Substitutions in an antibody Fv directed at a DNA primase

A phenylalanine on a short loop, with lysines and arginines nearby, marks the site on the target, a DNA primase from Hyphomicrobiales (possibly a single domain of it).

Target sequence: MKRRRINFERVASAALAAAPSIVSRWLPDGRREGVEWVARNPKRGDRRHGSLKINLSTGKWADFATGDGGRDLVALAAFLFDLKQPEAAEKVAGMLGVMAYDD

Starting Fv: VH: EVQLVQSGAEVKKPGESLKISCKGSGYSFENYLLAWVRQMPGKGLEWMGMIFPLDDETRYSPSFQGQVTISADKSITTAYLQWSSLKASDTAMYYCARNEKERRPGFDYWGQGTLVTVSS VL: DIVMTQTPLSSPVTLGQPASISCRSSQSFLDDGGKNGLSWLQQRPGQPPRLLIYKISERASGVPDRFSGSGAGTDFTLKISRVEAEDVGVYYCMQPLDELRTFGGGTKVEIK

Predicted structure:
């Protein structure tokens, strides 16, 4: 049986539509600053309140202290939870109740 | 192989504008922070700022905030450093450098440098 | 701002002898498994800088094992066990503790 193709854009779009709730759940020690969620990066000993910044309108994120960043919340999940991109898409889709795969 | 290739040397007069470039190749350009570093003649290195080309977010050293503009065009994998009005004190070598990923904030690849000379 | 202070400013060394360069930061580096560690750069005459050491003690690709880095807290050292002619240049430390990067003032290594 051939593996179906993951629709990364559909999963990322669904995640973005729920960005404030998802990002605050993943990074509960952060806070909203304008259009961004600003949090401590759990992958480092962040000595300031937050070097990790996620744009809640676009889903793009970066940490200028560590040099990490990504284009969407699927990439953020992959980063935070040490997942490969396809695994992150599947888990995010499951969390959101959306189809990860194309038919 | 990762390469950063900068635009050629510039000779300018005070008050003129200038935009120099840094073209990255051999890696996913938009996914790495890119820095600009100044070195005045006979002096050390000064970090000017960084850009994340994916979203054009920038960070500037306080000494350079408002003095220069850092930008990128990810469609041609190129970053820019720009002055609206050059001063003689802008005479220096300018380097671009890539910030390493995987929580390793070192500058692992450097451009060859662009010499900017500003004189009357 | 985090200030990085290097000593000495100049280190003339006999070929084949060791060199030692110090870098002191104005703020302590917290150990987080080495993720935010100090970097060292080498700039040979007429060349752009290059990464030498990251995470305090990790050699970058292609860097000979005569280069070693050490330190903790606020005090860091770069050592060259036996200086070769190709090691002439200026060495800079760089802090990566926050979004803003700062370099040390540089230490010139030269053959006397």

All structures and binding outcomes here are predictions, unsupported by any experimental measurement. Antibody residues are labelled VH or VL and numbered sequentially along each chain; unlabelled residues belong to the target.

In the starting design, which is the first lead, Phe64 is surrounded by VH Leu33, VH Met50, VH Phe52, VH Glu57, VH Arg59 and VL Glu99. Salt bridges join VH Glu30 to Arg71 and VL Glu99 to Lys53. Each variant is made from the current lead and compared with it.

(1) The substitution VH aspartate 55 to glutamate lengthens a CDR-H2 side chain that only grazes Lys60. Predicted binding is essentially unchanged, and the lead stands. The glutamate packs against Lys60 and hydrogen-bonds to the Trp61 backbone, apparently with little net benefit.

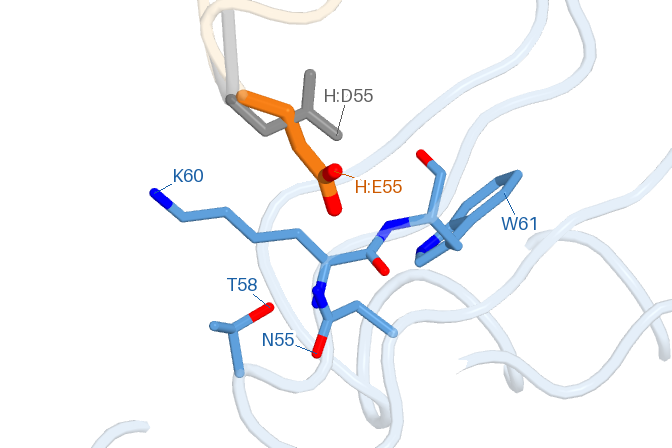
VH aspartate 55 (gray) to glutamate (orange), with target residues Asn55, Thr58, Lys60 and Trp61 in blue. In every panel, a dashed line is a polar contact in that particular model; a bond that most other predictions lack is treated as absent in the text.

(2) VL phenylalanine 29 to leucine is paired with VL proline 96 to leucine. The phenylalanine makes no persistent target contact, and the proline brushes Ala65. The variant scores level with the current lead and is not kept. Neither leucine engages the target more than its predecessor, which probably explains the tolerance.

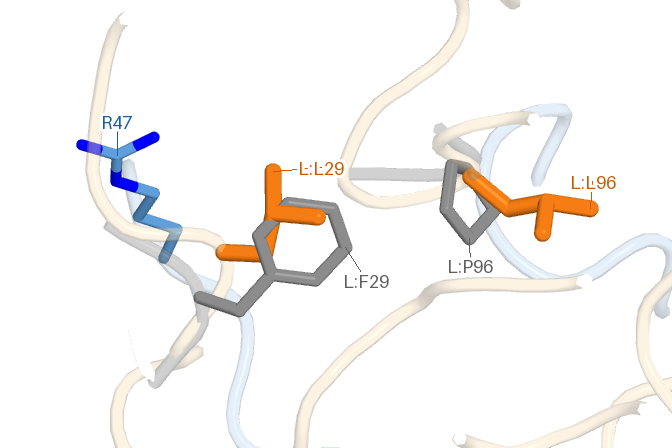
VL phenylalanine 29 to leucine and VL proline 96 to leucine, with Arg47.

(3) VH leucine 54 to tyrosine accompanies VL glutamate 99 to tyrosine. The leucine lies against Lys60, Gly70 and Arg71, with a backbone hydrogen bond to Lys60; the glutamate pairs with Lys53 and touches Phe64. Together, the substitutions are predicted to weaken binding greatly and are dropped. No reliable complex emerges. Crowding by either ring or loss of the salt bridge could contribute.

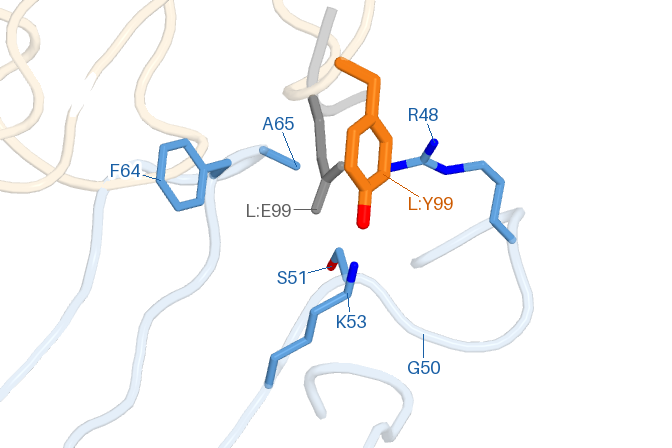
VL glutamate 99 to tyrosine, overlaid on the lead's pose, with Arg48, Lys53, Phe64 and Ala65.

(4) VH glutamate 102 to arginine reverses the charge of a CDR-H3 residue whose backbone hydrogen-bonds to Asp68. Expected affinity stays about the same, so the lead is retained. The arginine forms a salt bridge with Asp82 and a main-chain hydrogen bond with Thr66, but rests against Lys43, where repulsion may cancel these gains.

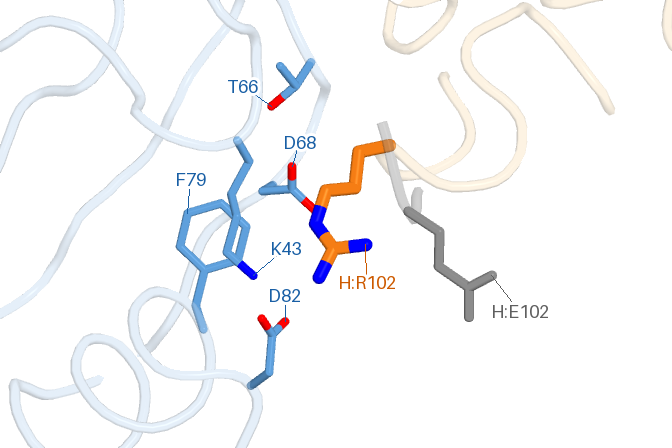
VH glutamate 102 to arginine, with Lys43, Thr66, Asp68 and Asp82.

(5) VL asparagine 36 to tryptophan is combined with VL arginine 101 to tyrosine. The asparagine lightly contacts Arg44, while the arginine hydrogen-bonds to the backbone of Phe64 and Ala65. This variant scores far below the current lead and is set aside. Its placement on the target is uncertain; the aromatic rings may be hard to accommodate, but neither can be singled out.

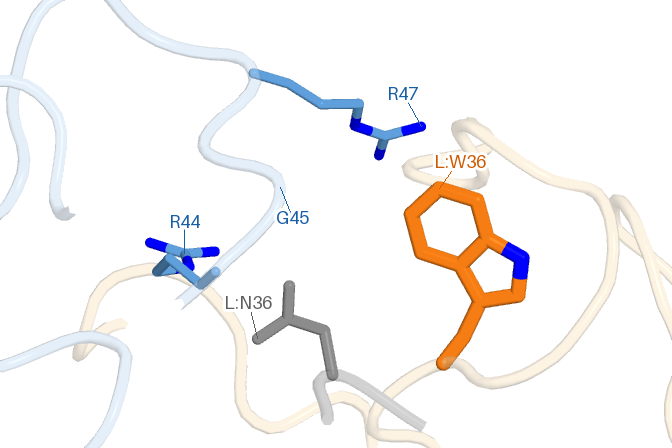
VL asparagine 36 to tryptophan, overlaid on the lead's pose, with Arg44, Gly45 and Arg47.

(6) VH leucine 54 to tryptophan alters only the residue lying against Lys60, Gly70 and Arg71. It is expected to reduce affinity sharply and is rejected. The model finds no dependable binding mode. Considered alongside the tyrosine in variant 3, this suggests limited room for a large ring here.

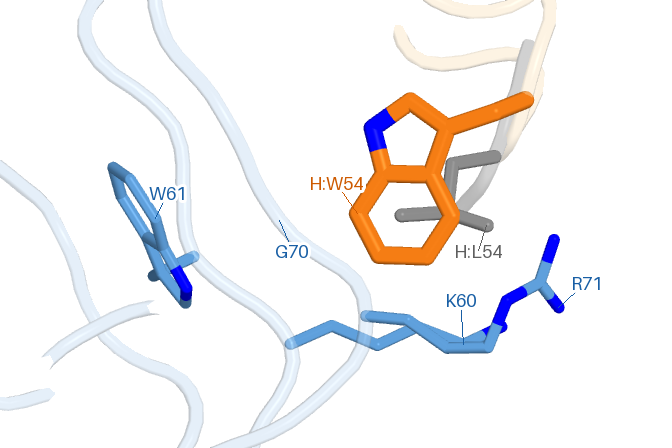
VH leucine 54 to tryptophan, with Lys60, Trp61, Gly70 and Arg71.

(7) VH arginine 103 to serine shortens a side chain that contacts Thr66 and the similarly charged Lys43. Modelled binding hardly shifts, and the lead remains. The serine only skims Lys43, Thr66 and Asp68, so relief of repulsion may balance the lost packing.

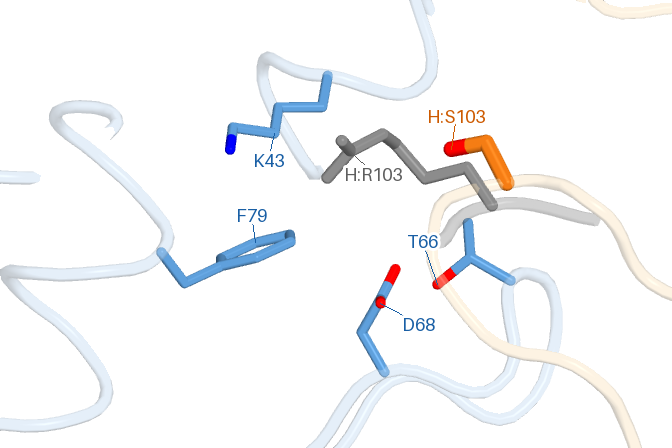
VH arginine 103 to serine, with Lys43, Thr66, Asp68 and Phe79.

(8) VH leucine 33 to phenylalanine enlarges the CDR-H1 residue that meets Phe64 and Gly67. The substitution is predicted to weaken binding substantially, and the variant is not adopted. With no trustworthy model of the complex, there are no contacts to explain why the ring fares poorly in this sequence.

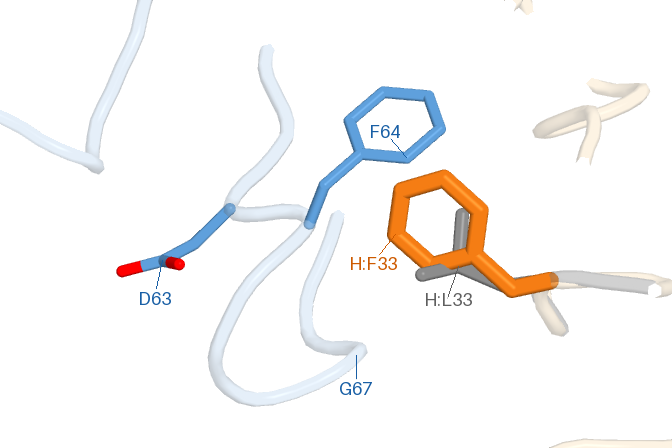
VH leucine 33 to phenylalanine, overlaid on the lead's pose, with Asp63, Phe64 and Gly67.

(9) VH methionine 50 to lysine comes with VH arginine 103 to aspartate. The methionine touches Phe64, and the arginine Lys43 and Thr66. The pair scores far below the current lead and is discarded. No clear bound arrangement results. Burying a charge beside Phe64 is a plausible cost, although the aspartate may also contribute.

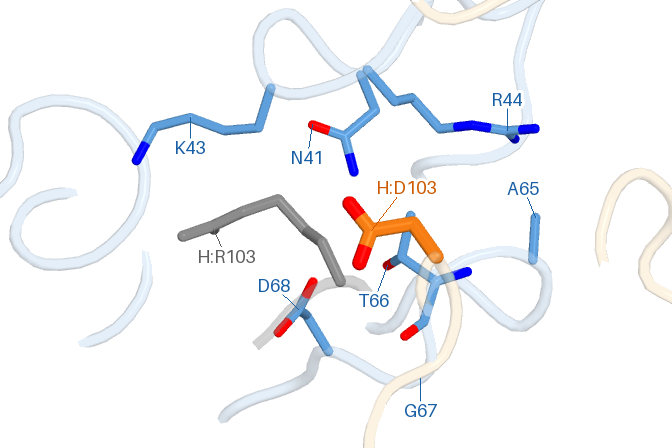
VH arginine 103 to aspartate, overlaid on the lead's pose, with Lys43, Arg44, Thr66 and Asp68.

(10) VH leucine 33 to tyrosine puts a phenol in place of the aliphatic contact with Phe64 and Gly67. It is expected to reduce affinity markedly, leaving the lead in place. The complex cannot be modelled reliably; the hydroxyl may lack room or a hydrogen-bonding partner.

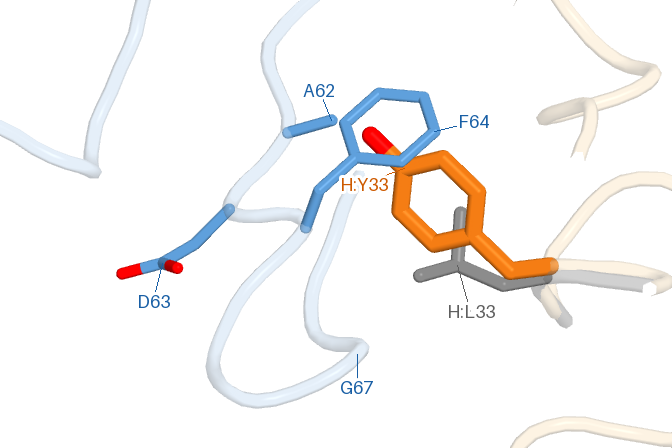
VH leucine 33 to tyrosine, overlaid on the lead's pose, with Ala62, Asp63, Phe64 and Gly67.

(11) VH arginine 59 to tryptophan is joined by VH glutamate 102 to alanine. The arginine flanks Phe64 close to the positive Lys53, and the glutamate's backbone bonds to Asp68. Binding is predicted to weaken severely, and neither substitution is kept. The Fv has no well-defined position on the target. Because VH position 102 tolerates arginine, crowding by the tryptophan seems the likelier cause, though it is not tested alone.

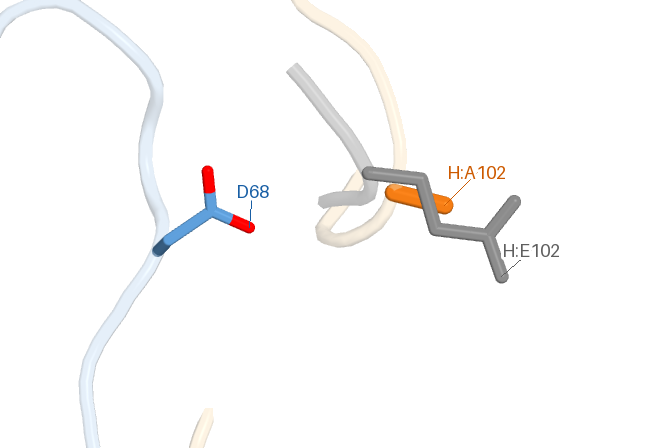
VH glutamate 102 to alanine, overlaid on the lead's pose, with Asp68.

(12) VH aspartate 55 to arginine reverses the charge of the residue grazing Lys60. The variant scores far above the current lead and replaces it. The arginine forms a salt bridge with Glu36, hydrogen-bonds to the Lys60 backbone and lies along Lys60 and Trp61. A close approach between VH Glu57 and Glu36 also disappears. Since glutamate adds contacts here without benefit, the gain probably reflects a positive charge with enough reach to meet Glu36.

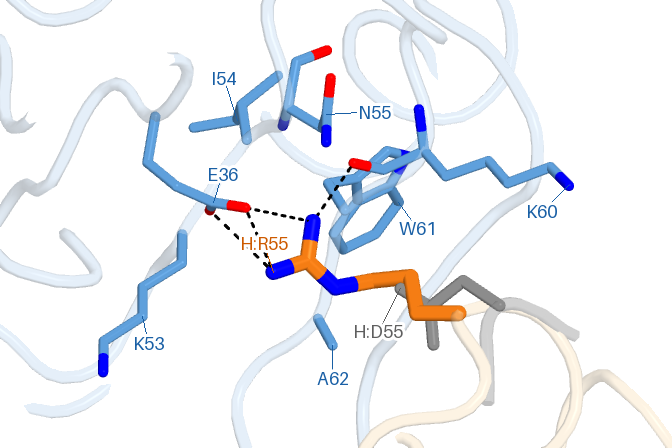
VH aspartate 55 to arginine, with Glu36, Lys53, Lys60, Trp61 and Ala62.

(13) VH leucine 33 to phenylalanine and VL proline 96 to serine are made with VH Arg55 now present. The leucine contacts Phe64 and Gly67, and the proline brushes Ala65. The combination is predicted to strengthen binding and becomes the current lead. The phenylalanine keeps the leucine's contacts and adds Asp63, the serine remains marginal at Ala65, and VH Arg55 gains packing against Ala62, while VH Arg103 loses it at Thr66. The contrast with variant 8 suggests that the ring needs support from VH Arg55, VL Ser96 or both.

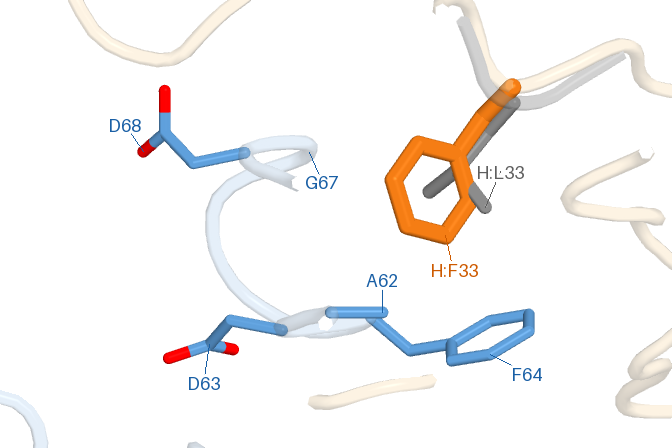
VH leucine 33 to phenylalanine, with Ala62, Asp63, Phe64 and Gly67.

(14) VH glutamate 102 to asparagine neutralizes a residue that bonds to Asp68 through its backbone while holding a like charge nearby. No appreciable change in affinity is expected, and the lead stays. The hydrogen bond persists, and the repulsion removed appears to be minor.

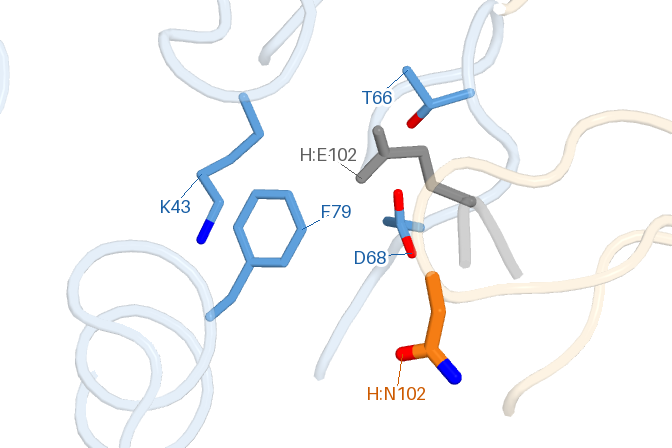
VH glutamate 102 to asparagine, with Lys43, Thr66, Asp68 and Phe79.

(15) VL aspartate 32 to glutamate is paired with VL arginine 101 to serine. The aspartate skims Arg44 and Arg47; the arginine bonds to the Phe64 and Ala65 backbone. The variant scores about even with the current lead and is not carried forward. The glutamate just reaches Gly45, and the serine makes no lasting contact. VH Arg104 now bonds to the Phe64 backbone and rests on Thr66 and Gly67, perhaps compensating.

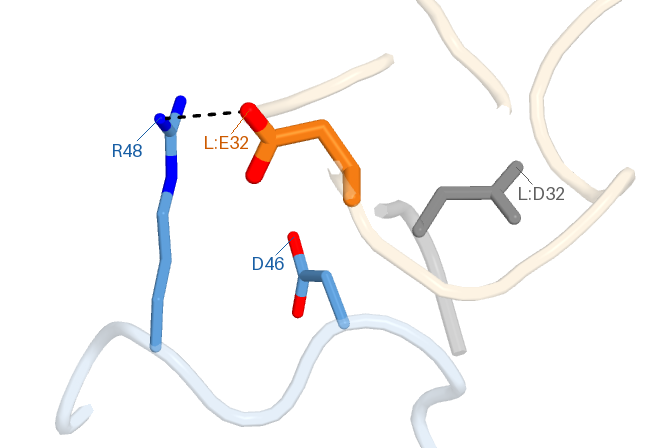
VL aspartate 32 to glutamate, with the lead overlaid on the variant's pose, near Asp46 and Arg48.

(16) VH phenylalanine 33 to proline accompanies VL glycine 33 to lysine. The phenylalanine covers Asp63, Phe64 and Gly67, while the glycine lightly meets Arg44 and Gly45. The pair is expected to reduce affinity greatly and is dropped. The lysine lies against Lys43 and Arg44, and the proline retains only Gly67. Despite some new contacts elsewhere, VH Met50 loses Phe64, and VH Phe52 loses Ala62 and Gly69. Loosened central packing is a likely cause, but the substitutions cannot be separated.

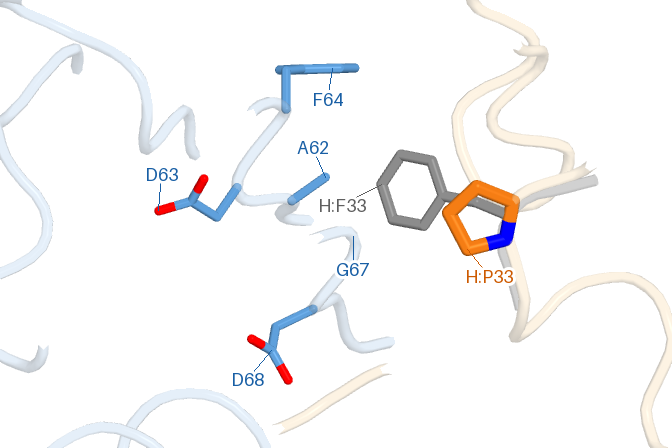
VH phenylalanine 33 to proline, with Ala62, Asp63, Phe64 and Gly67.

(17) VL aspartate 31 to proline alters a CDR-L1 residue in slight contact with Arg47. Predicted binding is comparable, and the lead is unchanged. The proline is equally peripheral. New hydrogen bonds from VH Lys101 to Gly69 and from VL Ser28 to Arg48 may be offset by VH Arg55 losing Ala62.

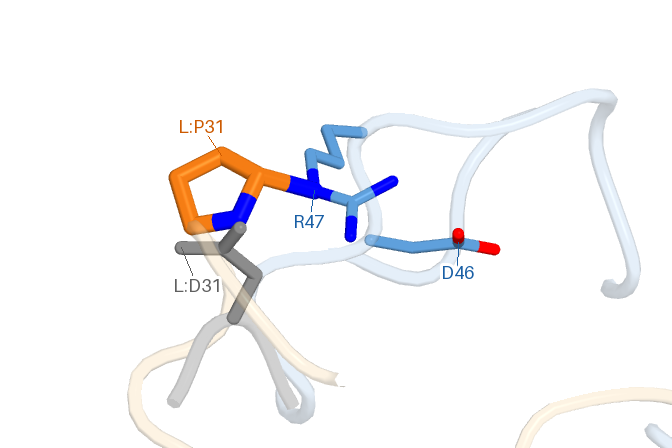
VL aspartate 31 to proline, with Asp46 and Arg47.

The best design overall is variant 13, which carries VH Phe33, VH Arg55 and VL Ser96. It scores far above the starting Fv, and its interface is predicted with confidence.

Final Fv: VH: EVQLVQSGAEVKKPGESLKISCKGSGYSFENYFLAWVRQMPGKGLEWMGMIFPLRDETRYSPSFQGQVTISADKSITTAYLQWSSLKASDTAMYYCARNEKERRPGFDYWGQGTLVTVSS VL: DIVMTQTPLSSPVTLGQPASISCRSSQSFLDDGGKNGLSWLQQRPGQPPRLLIYKISERASGVPDRFSGSGAGTDFTLKISRVEAEDVGVYYCMQSLDELRTFGGGTKVEIK

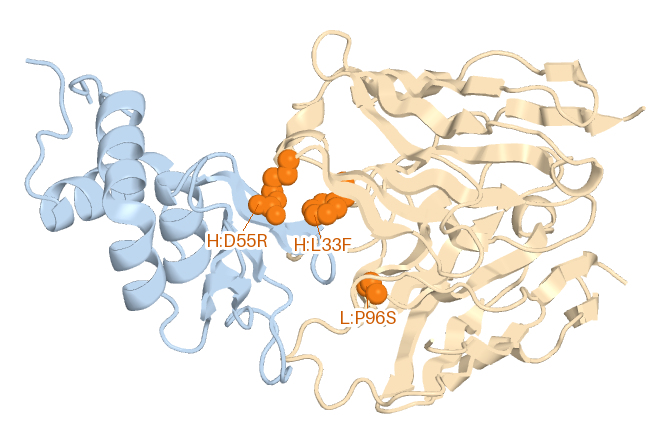
The final complex, with the target in pale blue, the Fv in pale orange and side chains that differ from the start as orange spheres.

The predictions favor a largely hydrophobic enclosure for Phe64, built from VH Phe33, VH Met50 and VH Phe52, with the moderately sized VH Leu54 against Lys60, Gly70 and Arg71. The clearest single gain comes from a long, positive side chain at VH position 55 that pairs with Glu36. Phenylalanine at VH position 33 is favored only in the company of VH Arg55 and VL Ser96. Around this core, VH Glu30 pairs with Arg71, and VL Arg101 hydrogen-bonds to the Phe64 backbone, a role that VH Arg104 may be able to assume. VH positions 102 and 103 and several CDR-L1 positions accept some substitutions without gain.

The predictions disfavor tryptophan at VH position 54 and, in the starting sequence, either phenylalanine or tyrosine at VH position 33. Paired substitutions also suggest, less certainly, avoiding proline at VH position 33, lysine at VH position 50, and large aromatic rings at VH position 59 or VL positions 36, 99 and 101.